The target is a bacterial DUF4276 family protein, and the starting design is a 72-residue minibinder.

Target sequence: MAGKKILLVEGKGDEHVLKHVVEAGYADAPSSPVPEGVVVAPPPGTLLPRVGIWIMPDNHAEGILEDFLRFLVPEGSRLLEHVESSVASIPEGECLFPKQATPKAIIHTWLAWQEEPGKPLGTAITARYLDPEVEQVDVLVGWLKRIFYP

Starting binder sequence: MDEFTLAILHAMIELREDSDGSVIFVIEEEEGEDEGSDEPEIEEVSEDGNKKTIKIKYNGKTYTLTQIELEQ

Predicted structure:
Amino acid sequence: MAGKKILLVEGKGDEHVLKHVVEAGYADAPSSPVPEGVVVAPPPGTLLPRVGIWIMPDNHAEGILEDFLRFLVPEGSRLLEHVESSVASIPEGECLFPKQATPKAIIHTWLAWQEEPGKPLGTAITARYLDPEVEQVDVLVGWLKRIFYP
Amino acid sequence: MDEFTLAILHAMIELREDSDGSVIFVIEEEEGEDEGSDEPEIEEVSEDGNKKTIKIKYNGKTYTLTQIELEQ
């Protein structure tokens, strides 16, 4: 068996995911995430795969994909500060998105105010509106390599 | 800079549409066909119920990325 399985989790799923992984037979899985990402070897005597577990954004804070993408916004950007203050100052009762979507609002507003507004996220990385050469991406790459290229 | 990792990130973005709840991304690796590319190839495959799936072919392996929405 050469299969490997990765679980990337957004939102409030981190405690439930690790509990379910242990219940599925991965008895050595930790009870909480670790900064470098979890990798659990296949249980002996089973056909179960190696499993990697990553809790968005950084295996520490609760969050979503856009919290991770926030790390890719170039450092020292006064435009990003303006984005954040603008989103935070939306009058009470006029904010149409739920609070949990605030990271989405920030990232998409940041992209709306770039040289070419409204680029899709993948194209935005190519254009370096989101710069993947950051420590947080290096950690993710290392975790993936431990799963797929041990 | 790492092509495989960027392809995974792109696929997560492609699968993650207007979800504001908890989601799981499942990535499964299978020994692929013998004609692997050294450049990631993304192929959108299907949506079935609460699951959305994209396949990525890279270096002779097929990676199936599935987004599953969790109930709250």

The binder sits on the target in two ways. Its first helix lies against a largely hydrophobic surface that includes the target's Leu121, Ile125, Leu140, Val141, Leu144 and Phe148. Its first strand runs antiparallel to the target's strand around Ile6 to Glu10, joined to it by backbone hydrogen bonds. All structures here are predicted, and every verdict on binding is computed from them rather than measured.

## Mutant 1: position 5

Leucine in place of the binder's Thr5 appears, in the models, to improve binding. The threonine lies against the target's Leu140, Val141 and Leu144. Leucine gives up Leu140, keeps the other two and reaches Lys145, Phe148 and Tyr149. A longer, wholly nonpolar side chain probably fills this hydrophobic patch better than a short one carrying a hydroxyl. This becomes the working design.

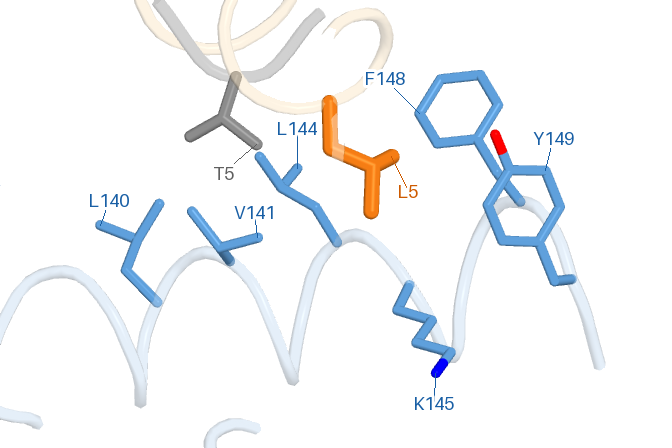
Leucine (orange) in place of Thr5 (gray), with the target's residues in blue, including Val141, Leu144, Phe148 and Tyr149. Throughout, dashed lines are the polar contacts of just the one model drawn; some don't hold up in repeat predictions, and the text doesn't count them.

## Mutant 2: position 24

Incorporating lysine in place of Ile24 is predicted to leave affinity about the same. On the binder's first strand, the isoleucine touches the target's Lys5 and Leu7, whereas the lysine lies along Ile6 and Leu8. Lysine's long hydrocarbon stem can cover nonpolar neighbors, so this may be an even trade. The mutation is not kept.

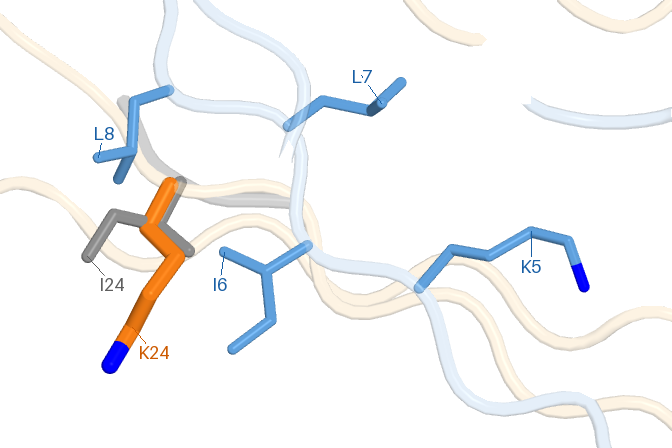
Lysine in place of Ile24, beside target residues Lys5 to Leu8.

## Mutant 3: position 16

Methionine in place of Arg16 presumably makes the binder superior to the working design, going by its computed binding. From the helix, the arginine forms salt bridges with the target's Glu10 and Glu66 and touches Leu65, but it also comes close to the like-charged Lys104. Methionine drops the salt bridges and the repulsion alike, settling against Val9 and Leu65. The site seems to value a flexible nonpolar chain above those charge pairs.

The strand pairing also adjusts, with the binder's Val23 now hydrogen-bonded to the target's Val9. Met16 joins Leu5 in the working design.

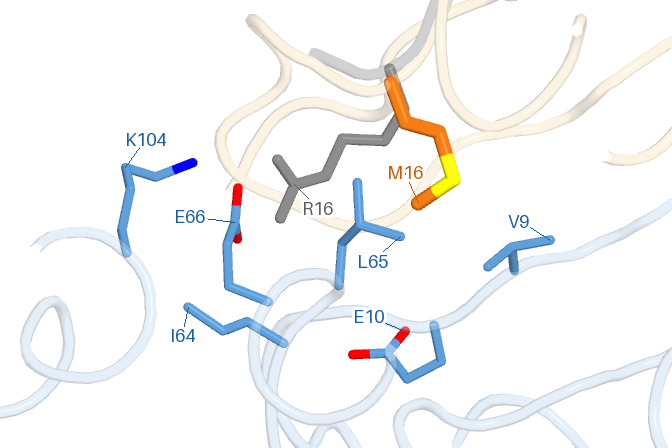
Methionine in place of Arg16, with the target's Val9, Glu10, Leu65, Glu66 and Lys104.

## Mutant 4: position 8

With serine in place of Ile8, the estimated affinity is far lower than that of the working design. The isoleucine, about a helical turn from Leu5, rests on the target's Leu144 and Phe148. Serine only grazes Phe148, and the binder's Leu5 loses that ring as well. A small polar residue probably leaves a gap in the hydrophobic cluster, which new contacts from the binder's Met12 and Met16 do not make good. Ile8 stays.

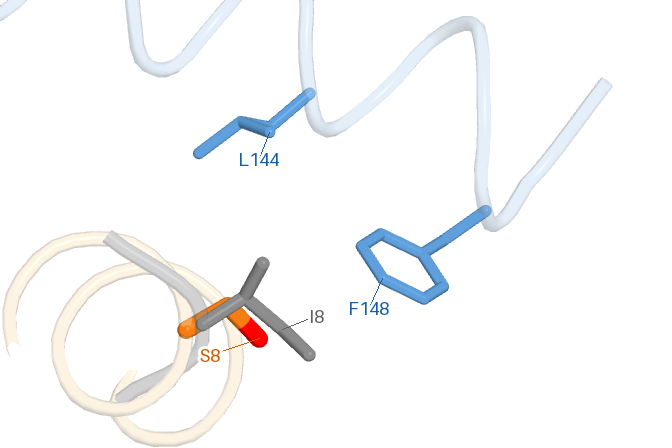
Serine in place of Ile8, with the target's Leu144 and Phe148.

## Mutant 5: positions 24 and 72

Phenylalanine in place of Ile24, together with glutamate in place of Gln72, appears to impair predicted binding. In the working design, Ile24 now touches the target's Leu8, and the ring adds Ile6. At the binder's C-terminus, the glutamine lies against the target's Lys12, while the glutamate finds no lasting partner despite its complementary charge. The lost terminal contact or an awkward fit of the ring could be responsible, and neither mutation is kept.

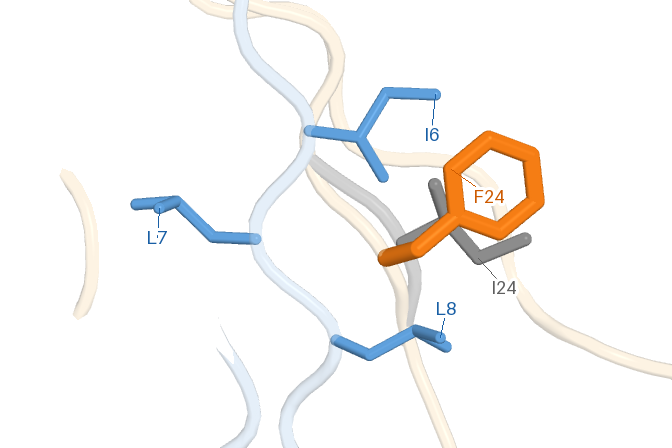
Phenylalanine in place of Ile24, with the target's Ile6, Leu7 and Leu8.

## Mutant 6: positions 8 and 25

Incorporating phenylalanine in place of Ile8 and tyrosine in place of Phe25 is expected to reduce affinity sharply. Phe8 keeps the target's Leu144 and Phe148 and adds Leu7. Tyr25, like the residue it replaces, bonds to the backbone of the target's Leu7 and lies against Leu7 and Val9.

These contacts alone do not explain so large a drop. Both side chains grow and both meet the target's Leu7, so crowding is plausible, as is the cost of putting a hydroxyl in a nonpolar spot. The blame cannot be divided, and both mutations are dropped.

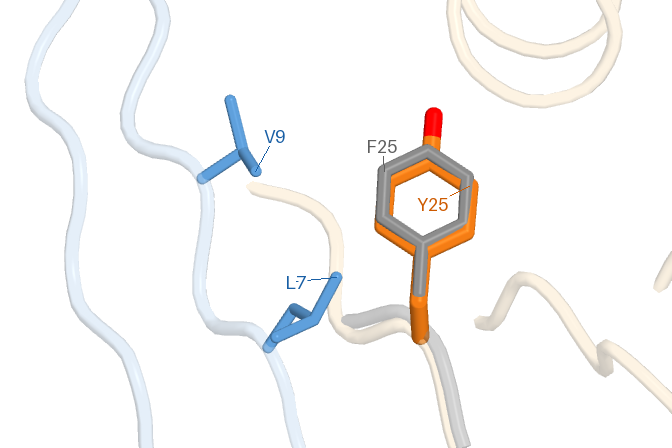
Tyrosine in place of Phe25, with the target's Leu7 and Val9.

## Mutant 7: positions 10 and 17

Asparagine in place of His10, with isoleucine in place of Glu17, presumably leaves the binder inferior to the working design in modelled binding. Both positions face a stretch of the target around Gly122. The histidine rests on that glycine, whereas asparagine only brushes it and Ile125.

Glu17 touches the target's Pro120 and Leu121 and hydrogen-bonds to the Leu121 backbone. Isoleucine still touches Leu121, and its own backbone bonds to the target's Lys104, but its side chain cannot replace the glutamate's hydrogen bond. Either loss could matter, and the pair is set aside.

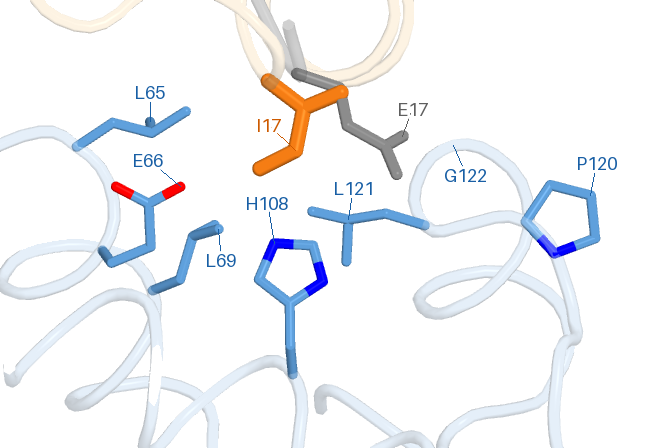
Isoleucine in place of Glu17, with the target's Pro120, Leu121, Gly122 and nearby residues.

## Mutant 8: positions 5 and 21

For tryptophan in place of Leu5 plus glutamine in place of Gly21, affinity is estimated to be lower than the working design's. Tryptophan meets the same target residues as leucine, but the binder's Ile8 loses the target's Phe148, and its Leu9 loses Leu140. The bulky ring may be propping the helix away.

Position 21, in the loop before the strand, only skims the target's Val9, Gly11 and Lys12 with either residue. Losing glycine's backbone freedom there could also carry a cost. Neither mutation is kept.

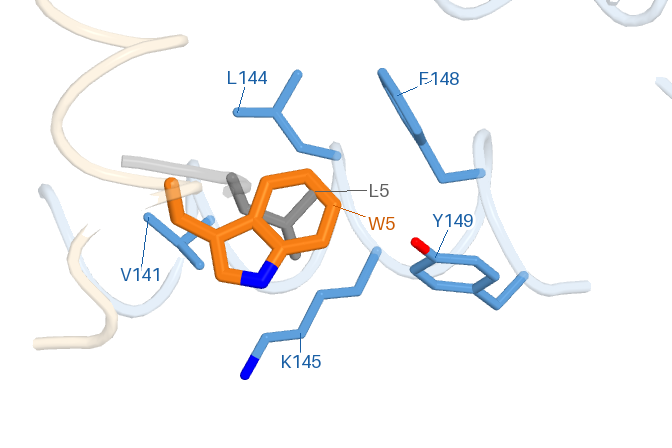
Tryptophan in place of Leu5, with the target's Val141, Leu144, Lys145, Phe148 and Tyr149.

## Mutant 9: positions 17 and 21

Aspartate in place of Glu17, combined with serine in place of Gly21, appears to weaken binding in the predictions. Aspartate still touches the target's Leu121 and gains a backbone bond to Lys104. However, it loses Pro120 and the hydrogen bond to Leu121, and its charge sits near the target's Glu66. Ser21 makes only glancing contact with the target's Val9 and Gly11. The shortened acid is a reasonable suspect, though this pair does not isolate it. The working design is unchanged.

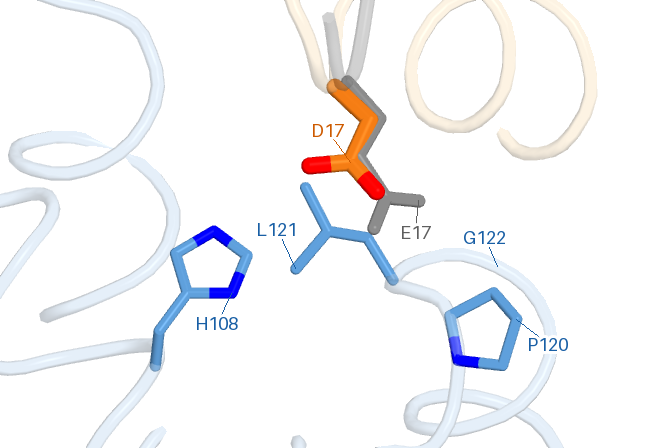
Aspartate in place of Glu17, with the target's His108, Pro120, Leu121 and Gly122.

## Mutant 10: position 29

Incorporating serine in place of Glu29 is not expected to alter affinity appreciably. Although this position meets the target's Lys4 in the starting design, it now merely brushes Gly3, as does the serine. This end of the binder's strand seems to contribute little through its side chain. Glu29 stays.

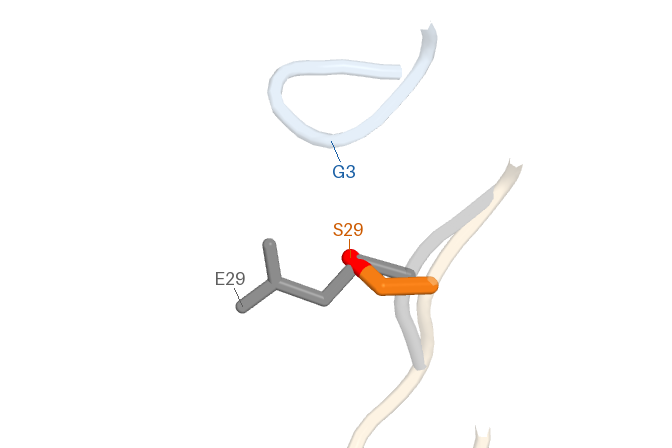
Serine in place of Glu29, next to the target's Gly3.

## Mutant 11: positions 24 and 27

Lysine in place of Ile24, now with valine in place of Ile27, presumably makes the binder superior to the working design in predicted binding. Lys24 keeps the target's Leu8 and adds Ile6. Val27 preserves the backbone bond to the target's Lys5 and the contacts with Leu7 and Phe148, and now also lies against Lys5. In the binder's helix, Met12 reaches the target's Trp143, and Glu14 bonds to the backbone of Gly122 and Thr123.

The smaller valine, still β-branched and well suited to a strand, may let the whole binder seat more closely. Lys24 alone made little difference, but that was before Met16 arrived, so the gain belongs to the pair. Both enter the working design.

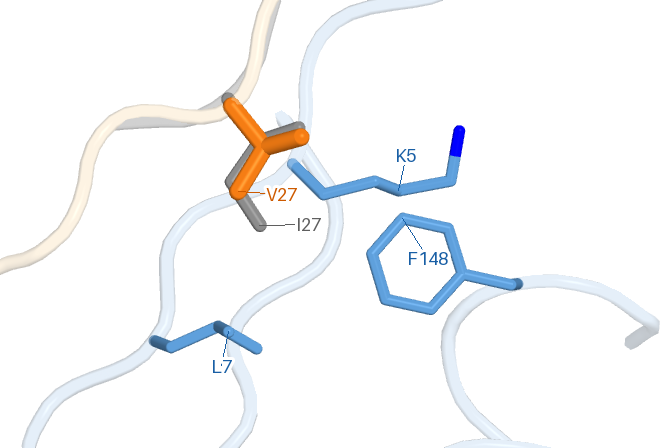
Valine in place of Ile27, with the target's Lys5, Leu7 and Phe148.

## Mutant 12: position 17

With aspartate in place of Glu17 as the only mutation, estimated affinity falls below that of the working design. The aspartate still touches the target's Leu121 and gains hydrogen bonds to His108 and, through its backbone, Lys104. Yet it again loses the bond to the Leu121 backbone and approaches the like-charged Glu66.

Every replacement tried here gives up that bond, which suggests that glutamate's reach and hydrogen bonding both matter. Glu17 stays.

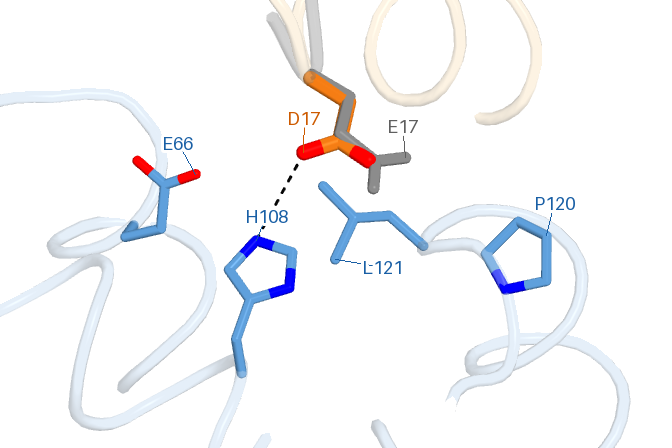
Aspartate in place of Glu17, with the target's Glu66, His108, Pro120 and Leu121.

## Mutant 13: position 26

Aspartate in place of Val26 appears to impair modelled binding. The valine rests against the target's Lys4, while aspartate only grazes Lys5 and Ile6 and forms no salt bridge with either lysine. The binder's Glu14 also loses its bonds to the target's Gly122 and Thr123. Aspartate is a poor strand former, so it may unsettle the paired strand as well as shedding a contact. Val26 is retained.

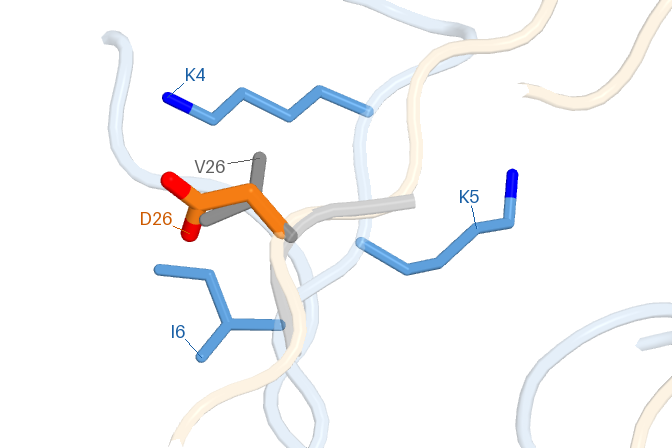
Aspartate in place of Val26, with the target's Lys4, Lys5 and Ile6.

## Mutant 14: position 14

Incorporating aspartate in place of Glu14 is predicted to leave affinity much as it is. Both acids hydrogen-bond to the backbone of the target's Gly122 and Thr123. Aspartate also nestles against Gly122 and makes a further bond to Thr123, to no evident benefit. Unlike at position 17, the shorter acid still reaches its partners, which probably explains the tolerance. The working design keeps Glu14.

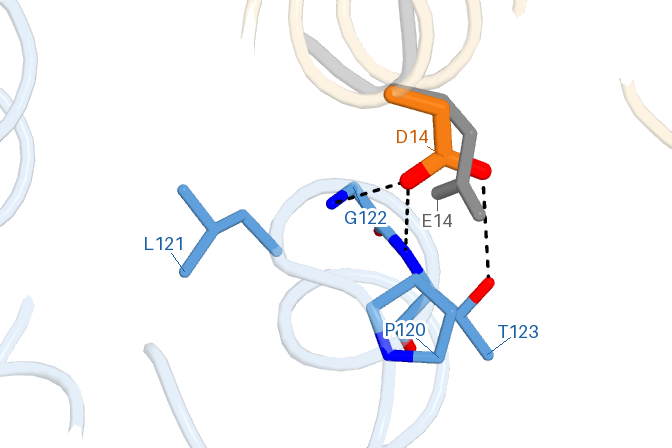
Aspartate in place of Glu14, with target residues Pro120 to Thr123.

## Mutant 15: position 63

Tryptophan in place of Tyr63 presumably leaves the binder on par with the working design in computed binding. This position, on the binder's fourth strand, touches the target's Phe148 in the starting design, but here neither ring holds a consistent contact. Small gains elsewhere, such as the binder's Val26 meeting the target's Ile6, make no evident difference. The mutation is not kept.

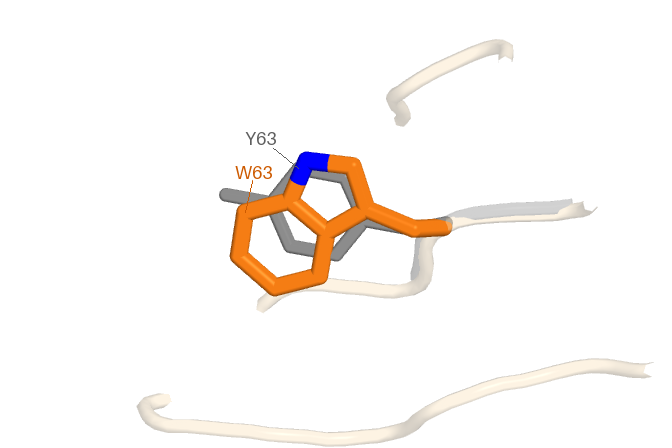
Tryptophan in place of Tyr63, with no target residue near enough to be drawn.

## Mutant 16: positions 62 and 63

With isoleucine in place of Thr62 and tryptophan in place of Tyr63, the estimated affinity is close to the working design's. Position 62 stays clear of the target with either residue. The tryptophan now reaches the target's Phe148, but the binder's Ile13 loses Leu69, and its Glu14 loses the bonds to Gly122 and Thr123. Gains and losses may simply cancel, and the pair is not adopted.

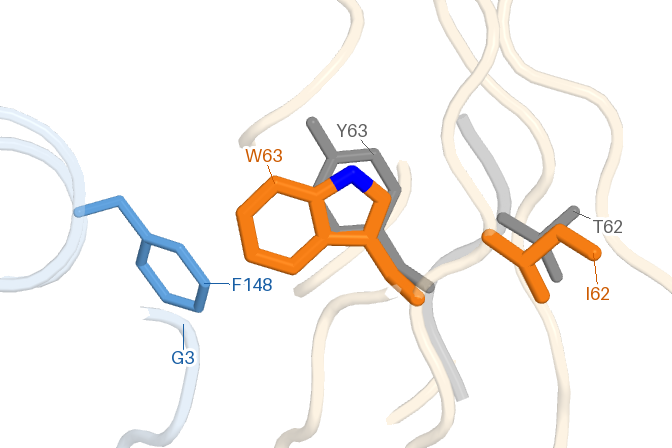
Tryptophan in place of Tyr63 and isoleucine in place of Thr62, with the target's Gly3 and Phe148.

## Mutant 17: positions 14 and 63

Aspartate in place of Glu14, together with tryptophan in place of Tyr63, appears to have no real effect on predicted binding. Asp14 again engages the target's Gly122 and Thr123, and Trp63 has no stable partner. The binder's His10 gains hydrogen bonds to the target's Thr123, and its Leu9 meets Ile125, without a net benefit. The two mutations are as neutral together as apart, and neither is kept.

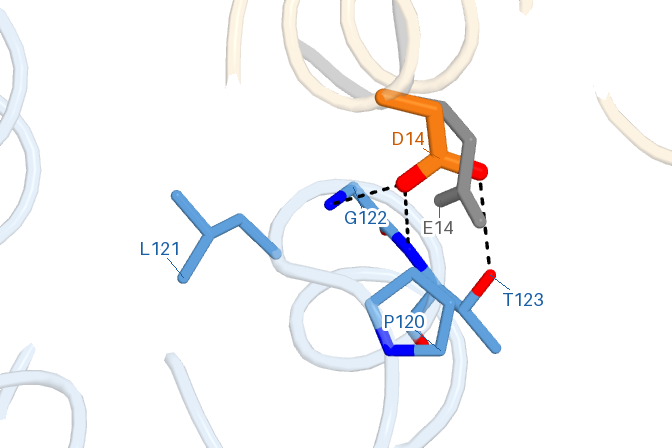
Aspartate in place of Glu14 in the double mutant, with target residues Pro120 to Thr123.

## The resulting design

The best design overall is mutant 11, which carries Leu5, Met16, Lys24 and Val27. It is predicted to bind far better than the starting design, and its interface is modelled with confidence.

Final binder sequence: MDEFLLAILHAMIELMEDSDGSVKFVVEEEEGEDEGSDEPEIEEVSEDGNKKTIKIKYNGKTYTLTQIELEQ

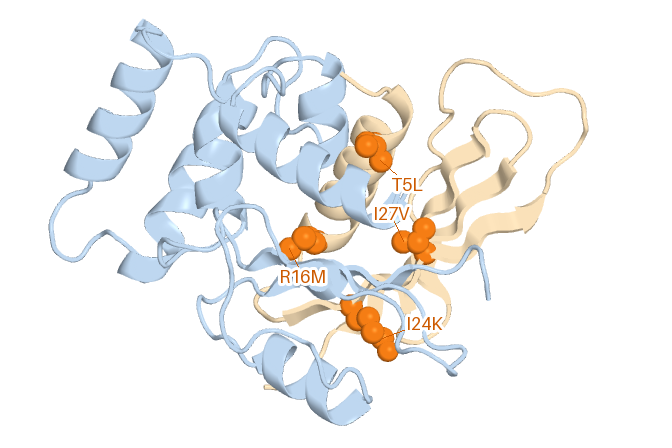
The final complex, with the target in pale blue, the binder in pale orange and the side chains that differ from the start as orange spheres.

## What this target wants

The predictions favor a helix with a face of medium-sized nonpolar side chains. Leucine at binder position 5 and isoleucine at 8 cover the target's Leu144 and Phe148, and methionine at 16 does better than arginine beside the target's Val9 and Leu65. The binder's Leu9, Met12 and Ile13 complete this face, though none was varied.

Along the helix's polar edge, they favor glutamate at 17, long enough to bond to the target's Leu121 backbone. Either acid serves at 14, and His10 is worth keeping, although it was only changed in a pair.

They also favor a strand whose positions 23, 25 and 27 pair with the backbone of the target's Val9, Leu7 and Lys5. The best version has phenylalanine at 25, valine at 26, and lysine at 24 together with valine at 27. Positions 29, 62 and 63 seem indifferent to the changes tried.

The clearest things to avoid are serine at 8 and aspartate at 17 or 26. Larger aromatics at 5, 8, 24 and 25, and replacements for Gly21, also fare poorly in the predictions, though each was seen only alongside another mutation.